# A minibinder against the strands and basic loop of a phenylacetic acid degradation protein

The site on this target, a phenylacetic acid degradation protein from Rhodobacterales, mixes hydrophobic and polar chemistry at close quarters. Its strands display leucine, isoleucine and valine among amides, lysines and glutamates, and an adjoining loop carries a pair of arginines. A binder has to cover the greasy patches while compensating the polar groups it cuts off from water.

Target sequence: MPTPISTAKRAQIEQSFAAQTMMTTMQAQINELAQGHCVLQCPIVESLRQQHGFGHAALTFALGDVAAGYACLSMIEDGMEVLTAEMKINLLSPCTGGPLRAVGKVVKAGRRLMITQAEVFAHQDGKEVLIALLQGTMVPVPGD

Starting design, a 77-residue minibinder: QNFNFDLTDPEIMARMAEDYEQQVATLLRIAGDDGDLREEIAEQFEWLLENSDTENFSDEALDALEAAIEAARARRR

Co-folded model of the target and the binder:
Amino acid sequence: MPTPISTAKRAQIEQSFAAQTMMTTMQAQINELAQGHCVLQCPIVESLRQQHGFGHAALTFALGDVAAGYACLSMIEDGMEVLTAEMKINLLSPCTGGPLRAVGKVVKAGRRLMITQAEVFAHQDGKEVLIALLQGTMVPVPGD
Amino acid sequence: QNFNFDLTDPEIMARMAEDYEQQVATLLRIAGDDGDLREEIAEQFEWLLENSDTENFSDEALDALEAAIEAARARRR
Repeated sequence: MPTPISTAKRAQIEQSFAAQTMMTTMQAQINELAQGHCVLQCPIVESLRQQHGFGHAALTFALGDVAAGYACLSMIEDGMEVLTAEMKINLLSPCTGGPLRAVGKVVKAGRRLMITQAEVFAHQDGKEVLIALLQGTMVPVPGD
Repeated sequence: QNFNFDLTDPEIMARMAEDYEQQVATLLRIAGDDGDLREEIAEQFEWLLENSDTENFSDEALDALEAAIEAARARRR
């Protein structure tokens, strides 16, 4: 079982998520939150498809990046936020069918840097398929 | 063909080793002359190298990653 987060941390993350208009545009939802772990889900909204009808690579990146970010936020003290310093995406397969699922994880948490990974899955022929791997770095910063 | 991703999958881990080296290089460019940040980069990736299951990293990827970690520390002196 992943280590649970506090009620206060869950509320912080859910409030942050609700304030992200990007997540509203993507119709994204949080499926799981635990220490160093976040799972997001979204459909392939029609306006976020690329010119051949697949979900846009930017949609895939956004879902994975945000999942990794909240995985990081789940592990740091209240009142801190995270920013993406760098994030590499390996696009492995087309984003052919929804819903998309992103699994964000903290690989190593440091004082100034947190090393992260995310996986993004789509659906092809009724099965979930890994379509992207993200590997990156988040930076804890003071919040408001 | 269905592709099931597993972070413990040896083939996936081997593909990721090159990505770690590139990640260190990028972070060192971001850190510049910030010696404290450069030390943290070296410490975090040294920890990853020592505490990860690296059996599936190619020798070339391991060598490149170790060289990048050394480069992070060279500027502390």

Every structure and binding outcome here comes from computation rather than experiment. The starting design meets the target through its N-terminal loop, its first two helices and the loop between them. It serves as the current lead at the outset, and each round applies script-chosen replacements to whichever design holds that place. Replacements always refer to the binder.

## Helix 2 at the arginine loop

Round 1 tries E40Y. The binder's E40 lies against the target loop from G110 to L113 and hydrogen bonds to the backbone of R111, R112 and L113. With E40Y, the binder is predicted to hold the target far less firmly. No reliable bound arrangement emerges. A carboxylate can accept several hydrogen bonds from backbone NH groups at once, which a bulky phenol probably cannot imitate.

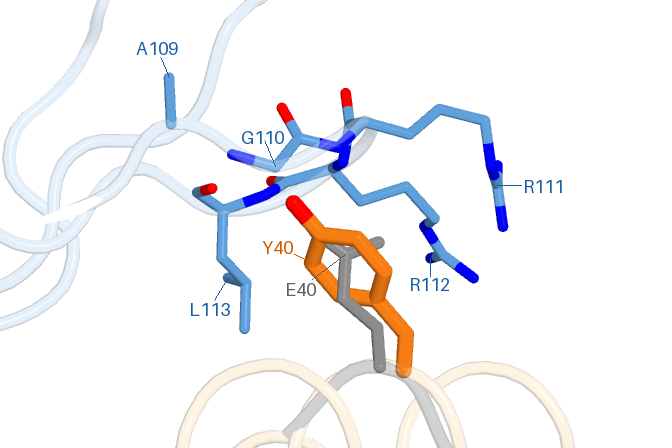
E40Y overlaid on the earlier pose beside target residues A109 to L113, with the old side chain gray, the new one orange and the target's residues blue. These views use one predicted model apiece and draw its polar contacts as dashes; the text counts only contacts that most of the models share.

Round 2 tries L37F/E40R, changing the same glutamate along with L37, which rests on target R112 and L113. According to the structural model, L37F/E40R greatly decreases binding. The binder's placement becomes uncertain. Arginine facing an arginine-bearing loop is a likely problem, though the larger phenylalanine may also contribute.

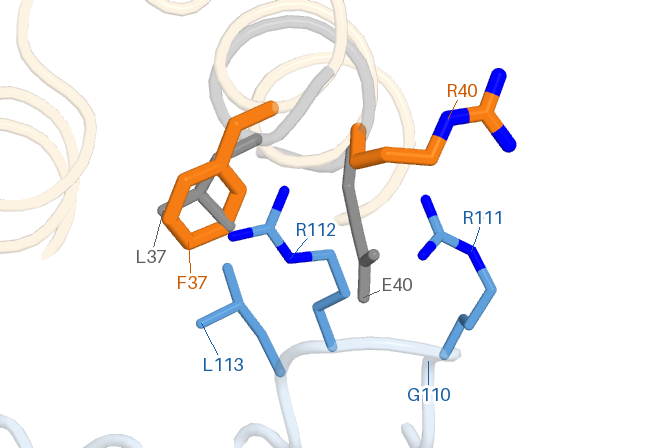
L37F/E40R overlaid on the earlier pose, with target G110, R111, R112 and L113.

## Helix 1 across the strands

Round 3 tries D19N. The binder's D19 forms a salt bridge with target K88 and a hydrogen bond with N90. The call for D19N is that predicted binding is up, and the variant becomes the current lead. N19 hydrogen bonds to target K88, N90 and Q135. Target Q135 also gains a bond to the binder's M16 backbone while losing contact with binder Y20 and Q23. An amide both donates and accepts hydrogen bonds, which may suit this polar cluster better than a charge.

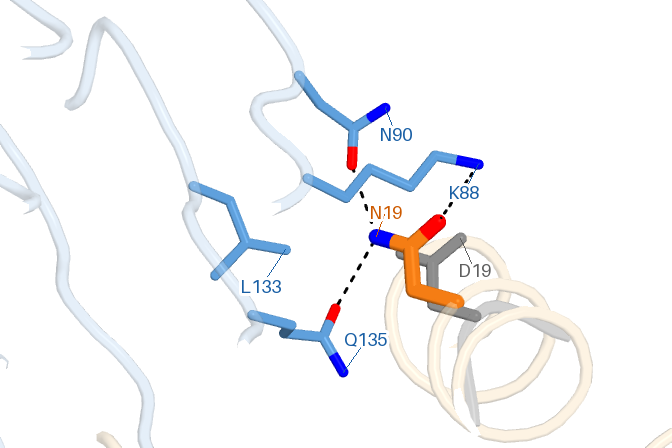
D19N among target K88, N90, L133 and Q135.

Round 4 tries R15E, at an arginine that leans on target N90. With R15E, the binder is expected to hold the target much less firmly. E15 hydrogen bonds to N90, while the binder's Q44 loses touch with target I115. These small changes do not explain so large a drop, though the new negative charge may be unwelcome.

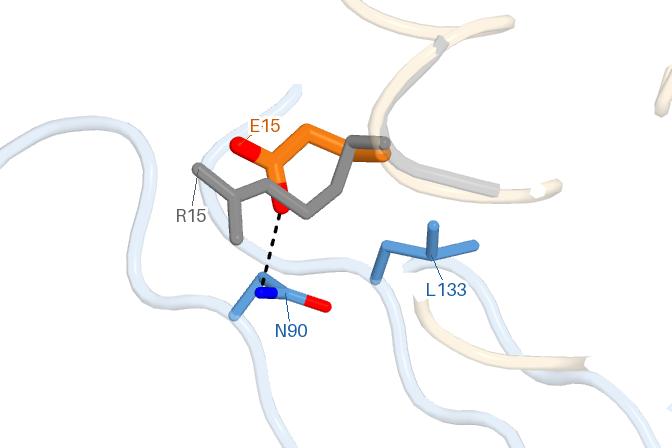
R15E beside target N90 and L133.

## Side chains along both helices

Round 5 tries M16N/E40Y. The binder's M16 touches target Q135 and bonds to it through its backbone, while E40 grips the target loop, now with a salt bridge to R111 as well. In the model, M16N/E40Y sharply decreases binding. The variant has no dependable pose. Since E40Y was damaging alone, little can be concluded about M16N.

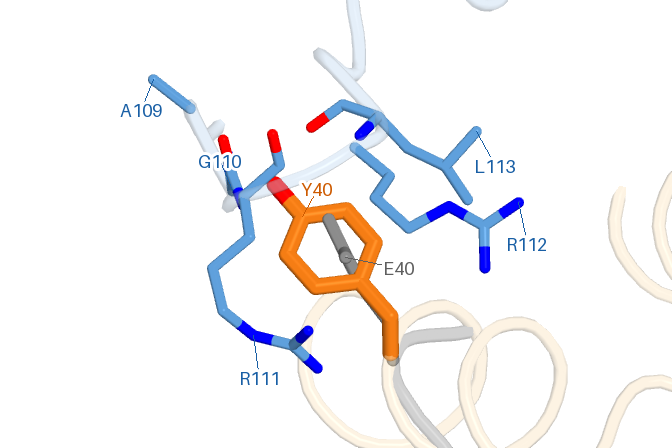
E40Y from M16N/E40Y, superimposed on the earlier pose near target A109 to L113.

Round 6 tries Q23V. The binder's Q23 hydrogen bonds to target E86, T137 and the backbone of G136. For Q23V, the computed call is that binding is far down. The model cannot place the binder with confidence. Valine is shorter and has no polar group, so it presumably leaves these target groups without their partner.

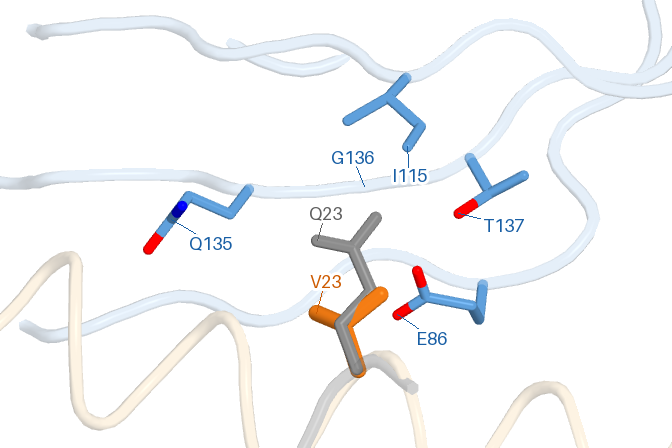
Q23V with target E86, I115, Q135, G136 and T137.

Round 7 tries D34N/Q44R. In the binder's connecting loop, D34 pairs with target R112, while Q44 on helix 2 lies against target K108 and I115 and bonds to the L113 backbone. With D34N/Q44R, the predicted hold on the target is far weaker. No convincing complex forms in the model. Losing a salt bridge or placing a positive charge by K108 could each be responsible.

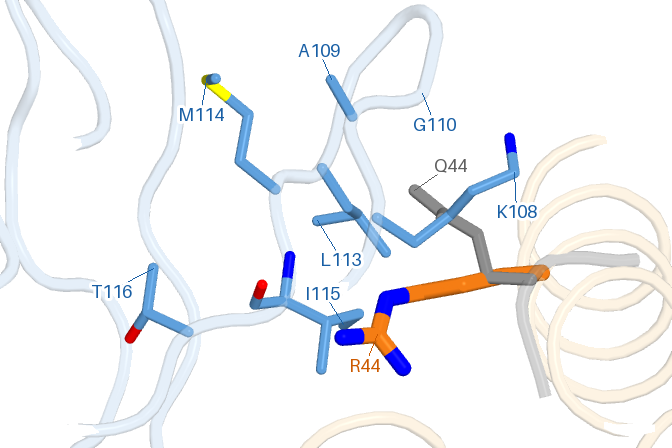
Q44R from D34N/Q44R, overlaid on the earlier pose near target K108, L113 and I115.

Round 8 tries D34L/E40A, at the acids that pair with target R112 and R111, respectively. According to the model, D34L/E40A strongly decreases binding. The pose is again unresolved. Stripping both carboxylates from a basic loop is the likely cause, although their contributions cannot be separated.

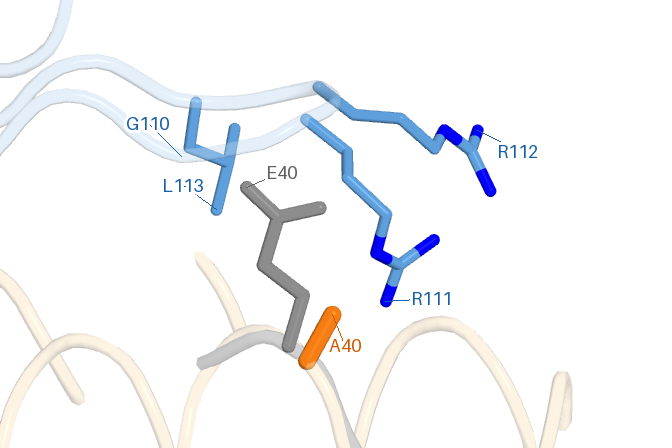
E40A from D34L/E40A, superimposed on the earlier pose beside target G110 to L113.

## Helix 1 at target T137

Round 9 tries L27V, at a leucine that sits against target T137. The call for L27V is that modelled binding is down. V27 still reaches T137, but the binder shifts: its F5 leaves target K105 and A118, and its E40 no longer rests on target L113. The shorter, beta-branched side chain may keep its contact at the expense of fit elsewhere.

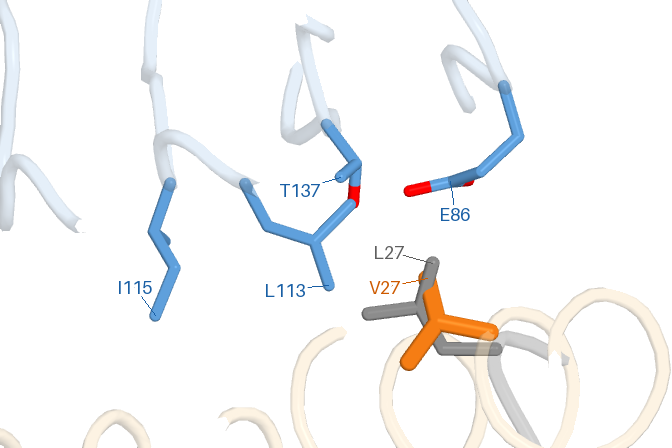
L27V among target E86, L113, I115 and T137.

Round 10 tries L27N at the same contact. With L27N, the binder is predicted to hold the target less firmly. N27 touches target T137 and adds a hydrogen bond to it, and the binder's R15 reaches target L92. Together with the valine result, this suggests that leucine's length and hydrophobicity are worth more here than an extra polar bond.

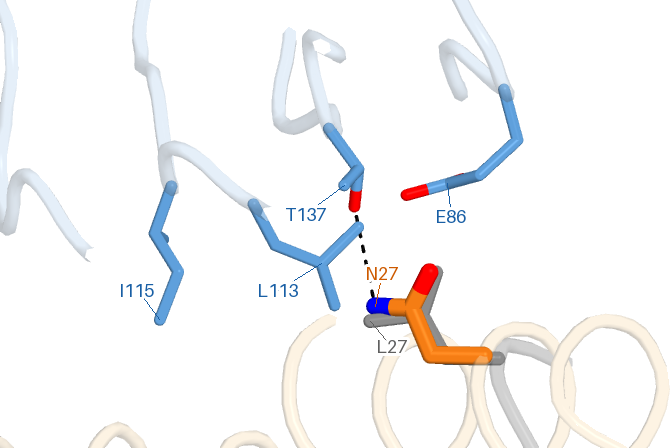
L27N among target E86, L113, I115 and T137.

## The start of helix 1

Round 11 tries I12K, at an isoleucine that only grazes target L92. According to the structural model, I12K increases binding, and it joins D19N in the current lead. K12 forms a salt bridge with target E119. The binder's N-terminal loop also rearranges: F5 leaves target K105, Q117 and A118, F5 and L7 settle on target L92, and F5 makes a backbone-to-backbone hydrogen bond with it. Both the charge pair and the reseated loop plausibly help.

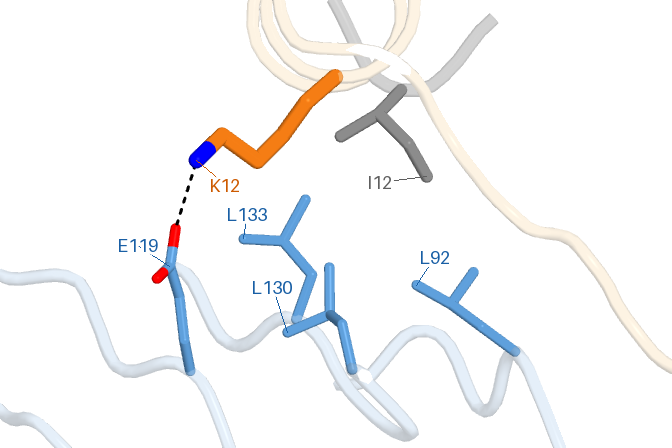
I12K with target L92, E119, L130 and L133.

Round 12 tries M16K, at the methionine that contacts target Q135. The predicted call for M16K is that binding is down. K16 gives up Q135 to touch target Q117 and pair with E119, while the binder's R15 and Y20 gain contacts nearby. Because K12 already pairs with E119 in the current lead, a second lysine may add too little to repay the loss of methionine's contacts.

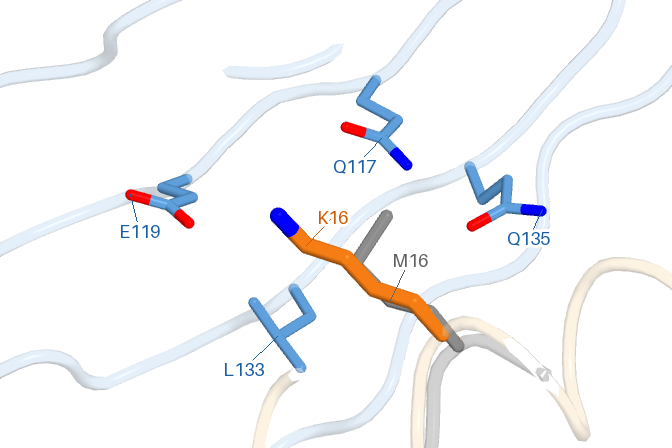
M16K with target Q117, E119, L133 and Q135.

## The N-terminal loop and its surroundings

Round 13 tries Q1G, at a terminal glutamine that touches target F54. With Q1G, the binder is expected to hold the target about as firmly, so the current lead stays. G1 makes no persistent contact, suggesting that the F54 interaction contributes little.

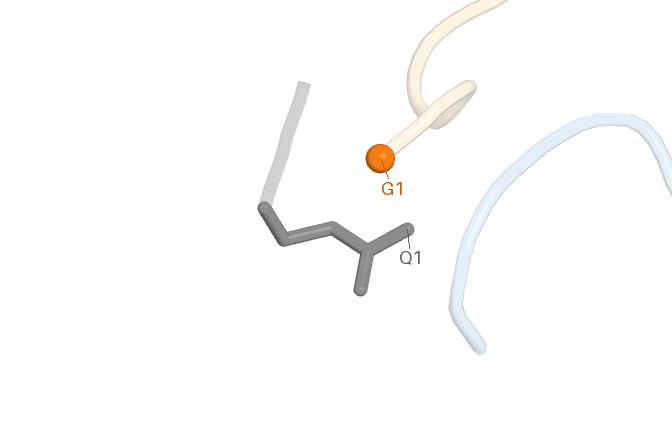
Q1G with the old binder overlaid on the new pose and no target residue near enough to draw.

Round 14 tries Q1A at the same glutamine. In the model, Q1A leaves binding essentially unaffected, and it is not kept. A1 touches target P94 instead of F54, as might be expected of a mobile chain end.

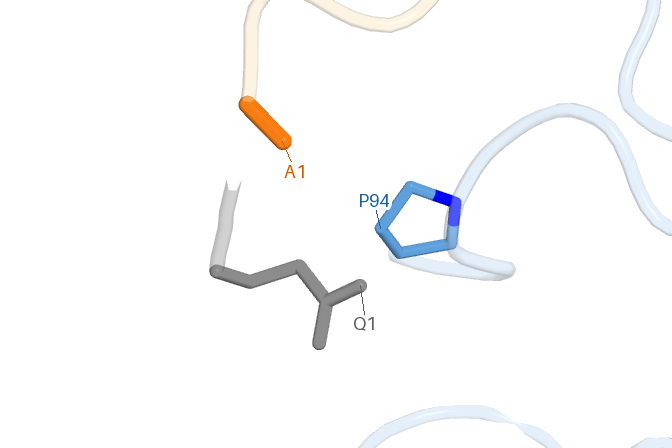
Q1A near target P94, with the old binder overlaid on the new pose.

Round 15 tries D6N/R15I. The binder's D6 has no lasting target contact, and R15 rests on target N90. The call for D6N/R15I is that predicted binding is roughly flat, and neither is carried forward. N6 remains unengaged, and I15 just brushes target N90, L133 and Q135. The binder's N19 picks up a hydrogen bond to target K88, while E40 loses its packing against target L113. Arginine thus seems dispensable at position 15, which points to the added glutamate as the trouble in round 4.

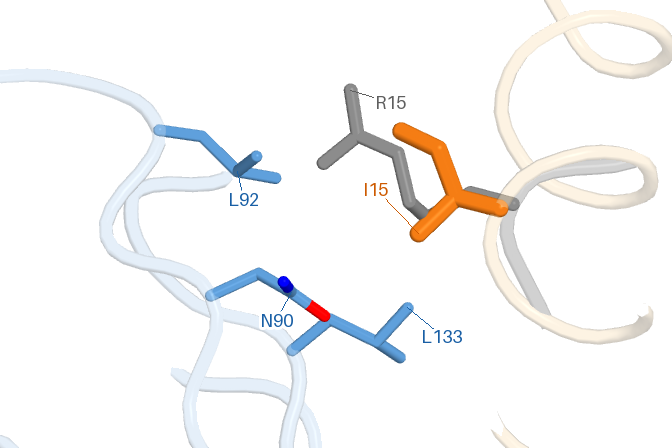
R15I from D6N/R15I, beside target N90, L92 and L133.

## Around target L113, I115 and L92

Round 16 tries I41E, at an isoleucine in contact with target L113. With I41E, the binder is predicted to hold the target far less firmly. No trustworthy pose results. Burying a carboxylate against leucine probably costs hydration with nothing in return, and may also disturb the binder's own helix packing.

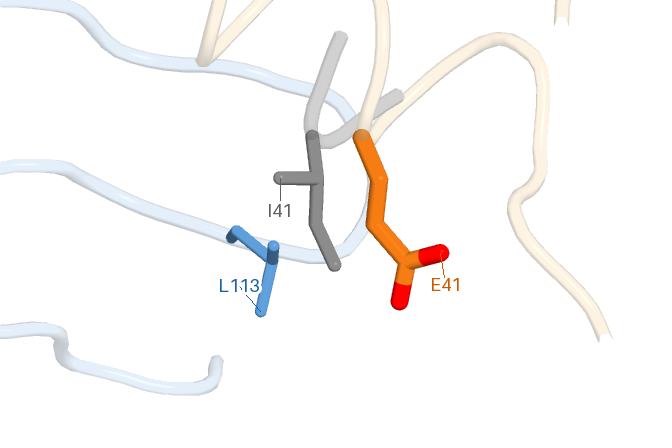
I41E superimposed on the earlier pose next to target L113.

Round 17 tries F5M/L27S. The binder's F5 lies on target L92 and shares a backbone hydrogen bond with it, while L27 covers target T137. According to the model, F5M/L27S greatly decreases binding. M5 makes a backbone hydrogen bond to target S93, and S27 scarcely reaches target L113 and T137. Although the binder's L48 gains target I115, its Q23 loses the bond to target E86 and its D36 loses the salt bridges to target R111 and R112. A cost from serine would fit the other results at position 27, but F5M may share the blame.

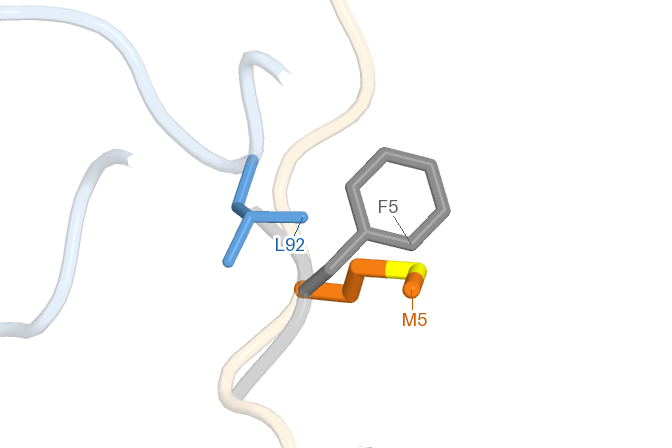
F5M from F5M/L27S, beside target L92.

Round 18 tries G35N/Q44L. The binder's G35 has no stable target contact, while Q44 touches target K108 and I115 and bonds to the L113 backbone. For G35N/Q44L, the computed call is that binding is up, and both enter the current lead. L44 gives up the hydrogen bond and nestles among target K108, L113 and I115, and the binder's E43 gains a salt bridge to target R111. Leucine plausibly suits this largely aliphatic patch. N35 stays off the target but could steady helix 2 by replacing glycine, so neither replacement can take sole credit.

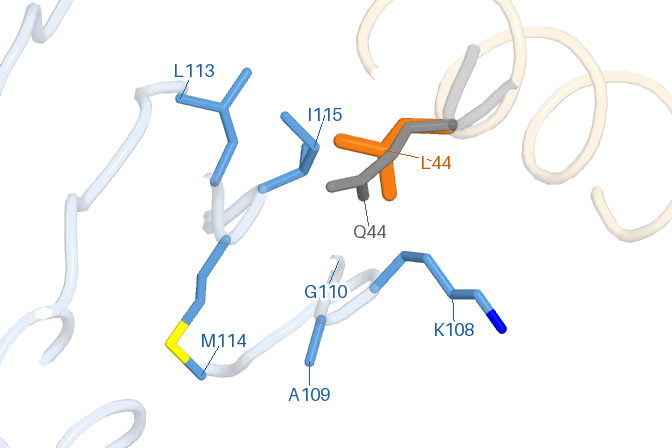
Q44L from G35N/Q44L, with target K108, L113, I115 and their neighbours.

## The whole interface

The best design overall carries I12K/D19N/G35N/Q44L. It is predicted to bind far better than the starting design, with a confidently modelled interface.

Final sequence: QNFNFDLTDPEKMARMAENYEQQVATLLRIAGDDNDLREEIAELFEWLLENSDTENFSDEALDALEAAIEAARARRR

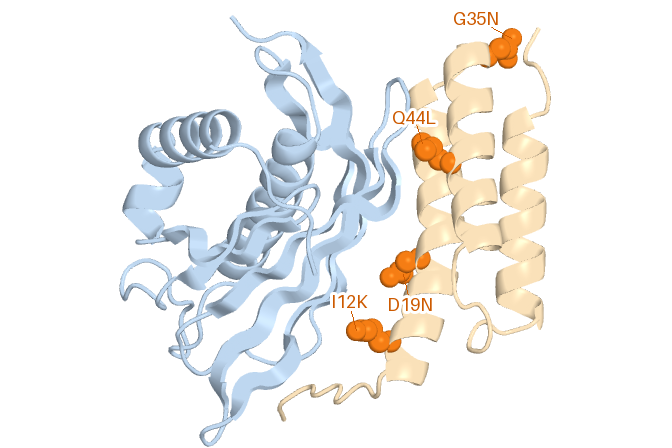
The final complex, with the target pale blue, the binder pale orange and the side chains of I12K/D19N/G35N/Q44L as orange spheres.

## What this target wants

At the target's R111 to L113 loop, the predictions favor acidic binder residues. E40 is central, bonding to the loop backbone, and D34, D36 and E43 add salt bridges. Next to them, the predictions favor hydrophobic side chains: L37, I41 and L44 around target L113 and I115, with L44 tested only alongside N35, and a full-sized leucine at binder position 27 over target T137.

Across the polar strands, the favored binder residues are the amides N19 and Q23, with M16 against target Q135 and a lysine at position 12 to meet target E119. Binder F5 and L7 cover target L92, while position 1 appears to matter little.

The predictions argue against replacing the binder's E40, putting valine in place of Q23, shortening L27, adding a second lysine at position 16, or placing glutamate at 15 or 41. A new hydrogen bond or salt bridge is not enough to raise predicted binding, since its value depends on what the old side chain was doing.